A lysine projecting from a helix of the target, an acid phosphatase from Mycobacteriales, marked the binding site, beside a largely hydrophobic surface formed by neighboring helices. The binder was a 76-residue miniprotein. All structures and binding changes described here came from computation, not measurement.

Target: MSGGADPYADVAGSGSYPSGHTNQGYWKAILLADMLPEFAPQLLARASEIGHSRVVLGVHYPLDVMGGRIMGQAAAADRLADPAFARLVDEAAVEVRAVLEAEAGAPLADVAASDVPYTLTDGDLYRDHMTYGFEQVDPSLVNDIPAEAAVLLRTAAPDLGVEERLQVLRDTAIEAGYPLDEAGPDGGWLRIDLVAAHEALAARG

Starting binder: MIRIRLSGRQDFLDEFASDDGDLDDEELVPALLALAFAIFYQFLKDNGLIDDDDEVVVTIEFEGDRVRVEVERDDD

Modelled complex:
Amino acid sequence: MSGGADPYADVAGSGSYPSGHTNQGYWKAILLADMLPEFAPQLLARASEIGHSRVVLGVHYPLDVMGGRIMGQAAAADRLADPAFARLVDEAAVEVRAVLEAEAGAPLADVAASDVPYTLTDGDLYRDHMTYGFEQVDPSLVNDIPAEAAVLLRTAAPDLGVEERLQVLRDTAIEAGYPLDEAGPDGGWLRIDLVAAHEALAARG
Amino acid sequence: MIRIRLSGRQDFLDEFASDDGDLDDEELVPALLALAFAIFYQFLKDNGLIDDDDEVVVTIEFEGDRVRVEVERDDD
């Protein structure tokens, strides 16, 4: 019998779960990506870097960080589902985007397309940090991507309806059954790979 | 009104990690904008689109019920 018990049990009992820094990093990165969808992969990679730094510093376990991403995604979706908040974000986005384009001297899409030092190779690392090398604990788990998550792509894909956005999330998601995954039609927050989803949307056409 | 000076290399780790979950919407949105400017300004520097030693002051405020952003360069 190992003295460590399973990693989930130890994390839940330690008081370190979930990582608050990771939670804050993810929902902020998601809201910023909502304002600046052209840079969503880079912003999300930053959130993953913040989460991983907590593991490297030894203040959180990988499961704490995975839990933080789950919470951050759900929190951002909940905030964006509020029409009053979404309107404030939209109004702020118009202003910030205009100022940023003036500073860059180019449309933001052109700036994002020319990004050399901060590349989408971080997408592979982002996906690795979704599971931290854990194996599936229940490969037969049945769930779906939560319908509430479709709002996370609302500005990246303004031309798509809610069901189409949800399908993009499904098509880019990891398999069910990794640690912290939950059964049922709204269980699959863990499975969402927002970097892959944004990359798939950018590749359309 | 939020007024920030962006100079040198920006370290976003603490700003991303800060507990802003308790802020009202009217406080949260300007704070997110300040963070957006800090991140984007560093992005411009990292990609050589502006000089590494470029400095600006960004002012973010509500003007009536609209958000307004002004950028001022240090050119006294």

The binder's first helix and following loop lay against target K28, while its second helix and third strand covered the adjoining surface. Each trial mutated the parent, the best binder up to that point.

## Trial 1: I39L

I39L weakened predicted binding. In the binder's second helix, I39 had packed against target L43, whereas leucine only grazed target L32, L43 and R46. Isoleucine's branching apparently fitted this spot better.

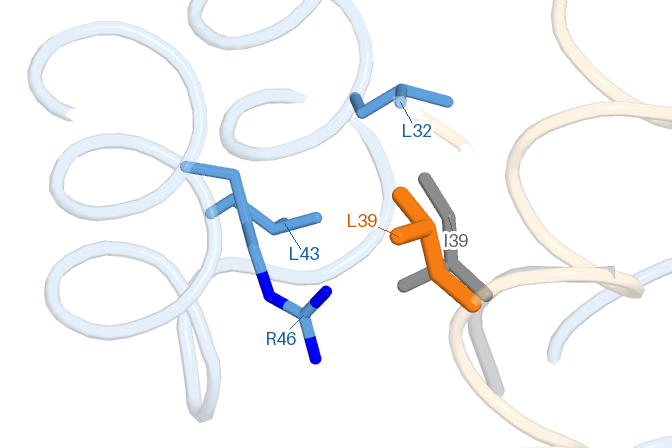
I39L beside target L32, L43 and R46, with the old side chain gray, the new one orange and target residues blue. Throughout, dashed lines are the polar contacts of just the one model drawn; the text follows the consensus of the predictions, so the two can differ.

## Trial 2: V29L

Predicted binding by the V29L variant trailed that of the parent. The larger second-helix residue turned glancing contacts with target L88 and A92 into packing, but binder L32 lost target M35. The added bulk may have displaced neighboring contacts.

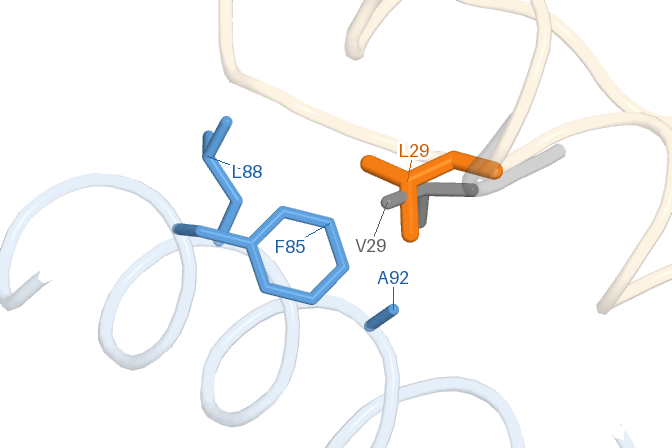
V29L with target F85, L88 and A92.

## Trial 3: D19Q, V67I and V71F

With D19Q, V67I and V71F, the binder was expected to bind far less avidly. Loop residue D19 had hydrogen-bonded to target Q24. On the third strand, V67 had packed against target A92, and V71 had brushed target V99 and E103. The variant could not be placed reliably, leaving the cause unresolved.

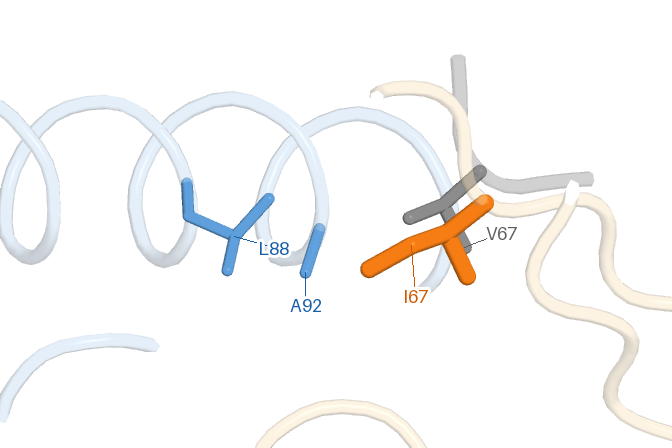
V67I with target L88 and A92.

## Trial 4: D25S and R73D

In the modelled complex, the D25S/R73D variant bound far less favorably than the parent and had no dependable pose. Binder D25, in the second helix, had formed a salt bridge with target R79, and loop residue R73 another with target E103. Removing one charge and reversing the other plausibly cost both bridges, though neither mutation was tested alone.

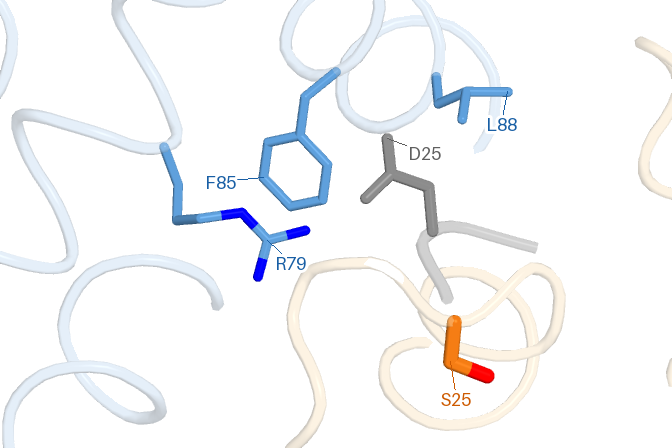
D25S, overlaid on the parent's pose, with target R79, F85 and L88.

## Trial 5: L32Y

Predicted affinity for the L32Y variant fell sharply. Binder L32 had packed from the second helix against target K28, L31 and M35. No reliable pose emerged with tyrosine, whose larger, hydroxyl-bearing ring may not have fitted this mostly nonpolar space.

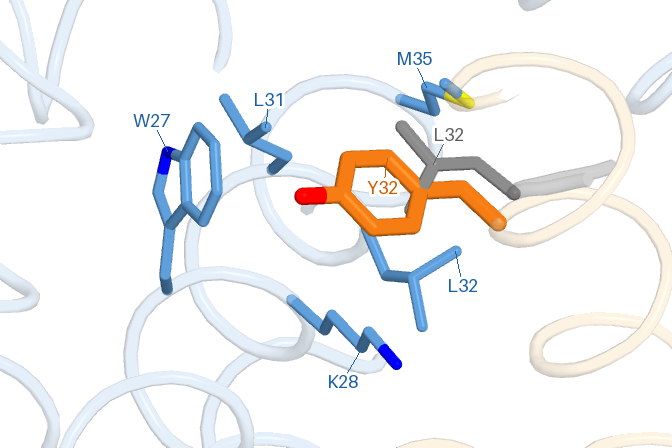
L32Y with target W27, K28, L31, L32 and M35.

## Trial 6: F12Y and F43I

Once F12Y and F43I were made, binding was predicted to be better. In the first helix, Y12 kept the ring's packing against target R46 and added a hydrogen bond to it. In the second, I43 retained target F39 but gave up V111 and D115. The new bond was a plausible but unisolated source of the gain. Both mutations were carried forward.

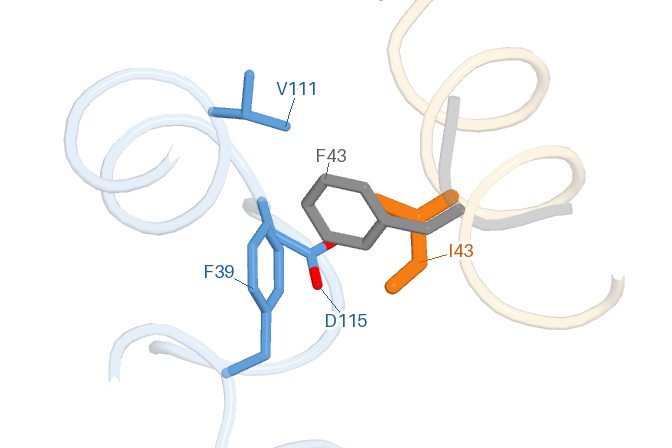
F43I with target F39, V111 and D115.

## Trial 7: L28M, L35D and R73K

L28M, L35D and R73K together greatly weakened predicted binding. Binder M28 kept target W27 and F85 and added R79, while K73 preserved the salt bridge to target E103. Binder D35 exchanged packing on target L32 for a salt bridge with K28, and binder S18 and D19 lost hydrogen bonds to target K28 and Q24. A charge at this nonpolar second-helix position may have disturbed the nearby loop, but the three effects were not separated.

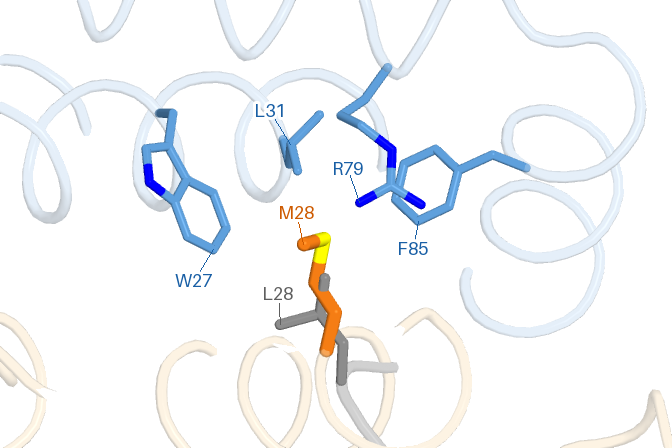
L28M with target W27, L31, R79 and F85.

## Trial 8: F37V

Predicted binding by the F37V variant fell far short of the parent's. The second-helix ring had packed against target V96, V99 and L100; valine barely reached V96 and L100. It probably left this hydrophobic patch underfilled, even though binder V71 gained contact with target V99.

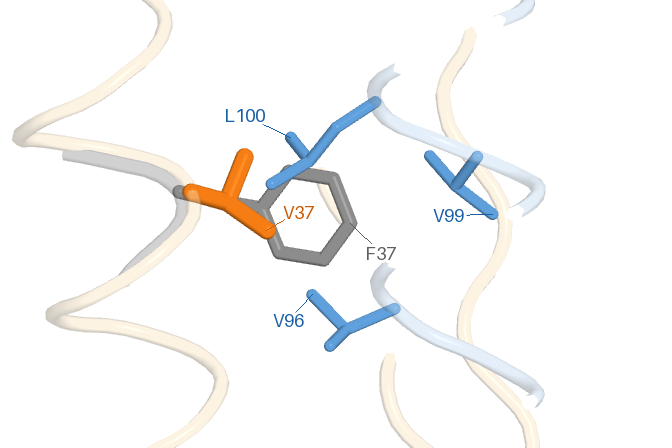
F37V with target V96, V99 and L100.

## Trial 9: F16L

With F16L, the binder was expected to bind more avidly. This first-helix residue kept its backbone hydrogen bond to target K28 and its packing on K28 and I50, but shed G25, A29 and R46. Binder L13 gained target R46 and E49, and binder A17 gained I50, suggesting that the smaller side chain let the helix settle better. The variant became the parent.

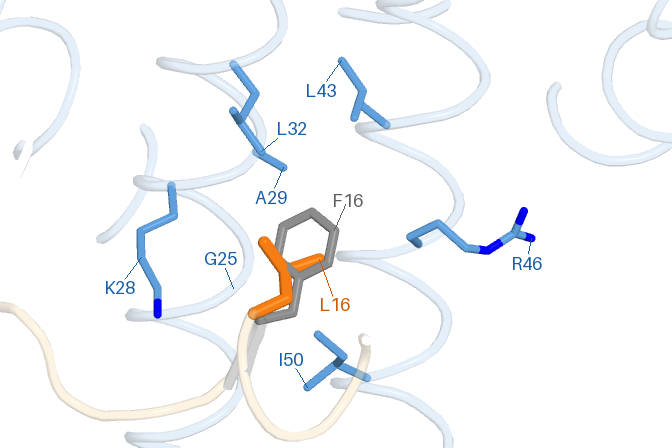
F16L with target G25, K28, A29, L32, L43, R46 and I50.

## Trial 10: F37V

Modelled on the new parent, the F37V variant again bound far less favorably. Packing on target V96, V99 and L100 dwindled as before, and binder V69 also lost its backbone hydrogen bond to target E95. The need for bulk here evidently persisted.

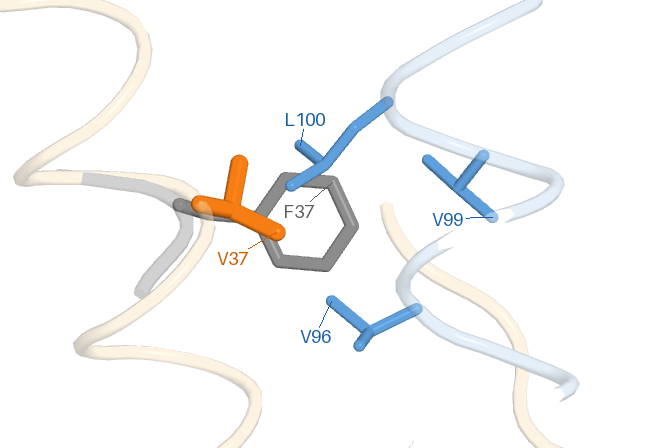
F37V with target V96, V99 and L100.

## Trial 11: L16R, Y41I and L49I

Predicted affinity for the L16R/Y41I/L49I variant dropped steeply, and its pose was uncertain. Binder L16 had packed on target K28 and I50, Y41 had skimmed target E103, and loop residue L49 had packed on target V111. Arginine near target K28 and R46 could have been repelled, although the other mutations may have contributed.

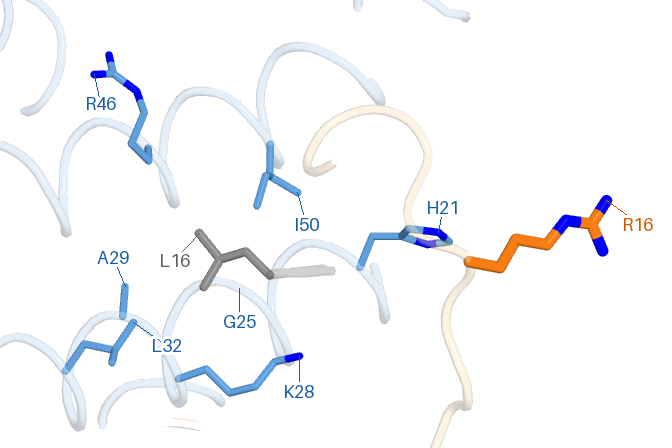
L16R, overlaid on the parent's pose, with target H21, G25, K28, A29, L32, R46 and I50.

## Trial 12: F37V and L49K

With F37V and L49K in place, binding was predicted to be much poorer. Valine again made only slight contact with target V96 and L100, while binder K49 left target V111 and merely grazed S114. F37V alone had already caused a large predicted loss, so the lysine's share was unclear.

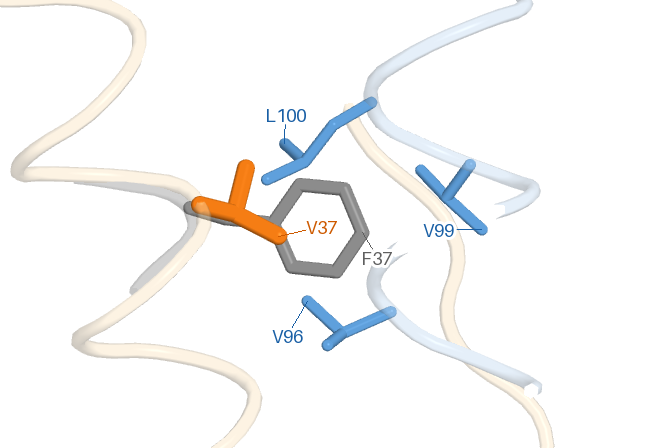
F37V with target V96, V99 and L100.

## Trial 13: S18A

S18A had essentially no effect on predicted binding and was not retained. This loop residue lost its side-chain hydrogen bond to target K28 but kept the backbone one, suggesting that the hydroxyl was dispensable.

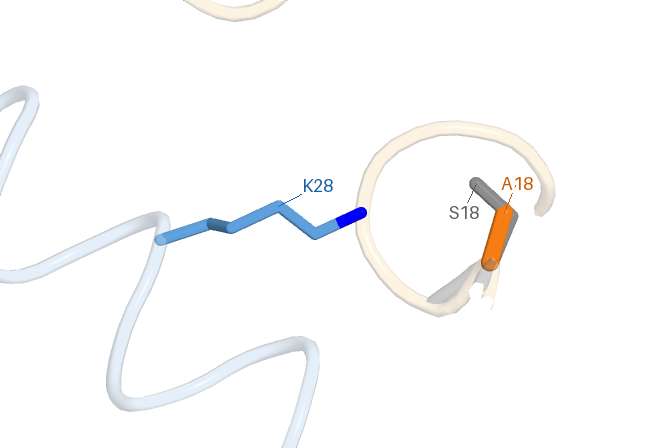
S18A with target K28.

## Trial 14: E26M

Predicted binding by the E26M variant lagged far behind the parent's. Binder E26, in the second helix, had made no stable target contact. Methionine packed on target L88, but binder F62 lost that same residue, and binder D20 and L49 lost target W27 and V111. Competition for L88 was possible, though the contacts did not clearly explain so large a loss.

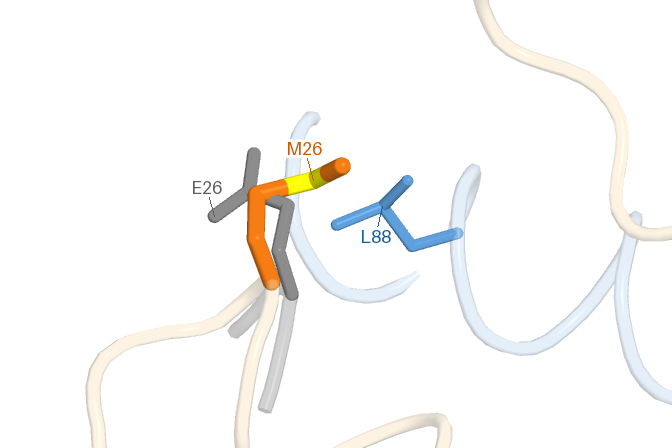
E26M with target L88.

## Trial 15: S18A, D20W and F62I

With S18A, D20W and F62I, the binder was expected to bind more avidly. Binder A18 kept its backbone bond to target K28. Nearby W20 still packed on that lysine but gave up aspartate's salt bridge to it, along with contacts to target Q24 and W27. On the second strand, I62 retained target L88, while binder L35 and V67 gained target L32 and E91.

Tryptophan may have suited the lysine's nonpolar stem. S18A alone had been neutral, pointing to D20W, F62I or the combination. All three mutations were carried forward.

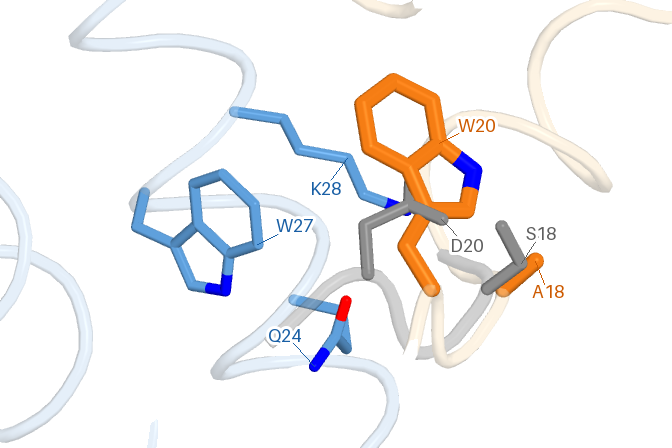
D20W and S18A with target Q24, W27 and K28.

## Trial 16: Q42E

In the modelled complex, the Q42E variant bound about as favorably as the parent and was not retained. Neither side chain at this second-helix position made lasting target contact, consistent with the added charge mattering little.

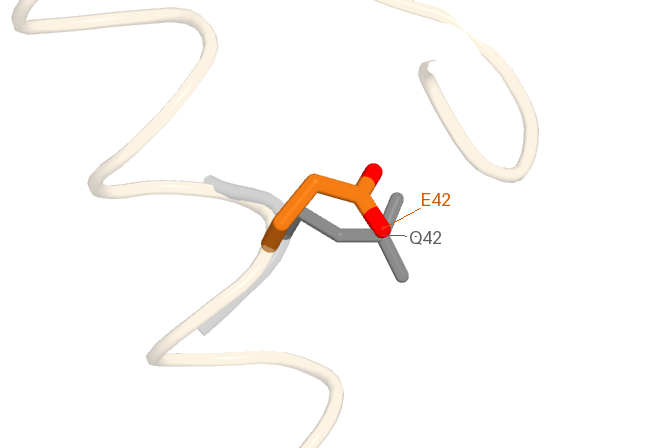
Q42E, with no target residue near enough to be drawn.

## What the predictions favored

The best design came from trial 15 and carried F12Y, F16L, S18A, D20W, F43I and F62I. Its interface was modelled with confidence, and its predicted binding far exceeded that of the starting binder.

Final binder: MIRIRLSGRQDYLDELAADWGDLDDEELVPALLALAFAIFYQILKDNGLIDDDDEVVVTIEIEGDRVRVEVERDDD

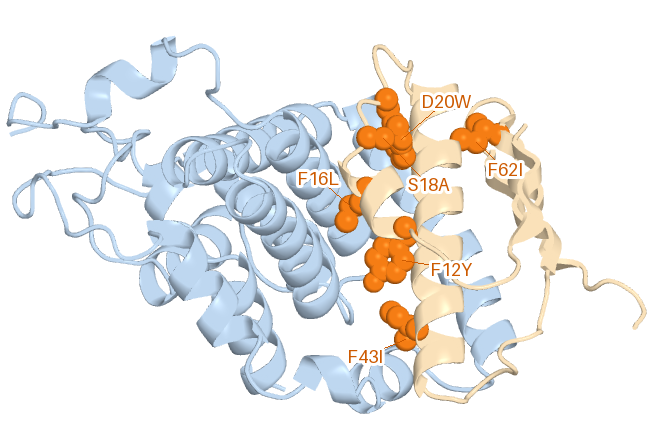
The final complex, with the target pale blue, the binder pale orange and side chains differing from the start as orange spheres.

The predictions favored closely fitted hydrophobic side chains on the binder's second helix: a large ring at 37 against target V96, V99 and L100, leucine at 32, isoleucine at 39 and valine at 29. Binder L33 and F40 extended that packing but were never varied.

Around target K28, they favored leucine at binder position 16, with backbone hydrogen bonds from positions 15, 16 and 18. Y12 against target R46, W20 against K28, I43 against F39 and I62 against L88 were favored only in combinations. The best design also kept salt bridges from binder D25 and R73 to target R79 and E103.

The changes to avoid were shrinking binder position 37, enlarging 29 or 32, and placing methionine at 26. Less certainly, the predictions argued against charges at the nonpolar positions 16 and 35 and against removing both salt bridges. A new contact did not guarantee better predicted binding when neighboring ones were lost.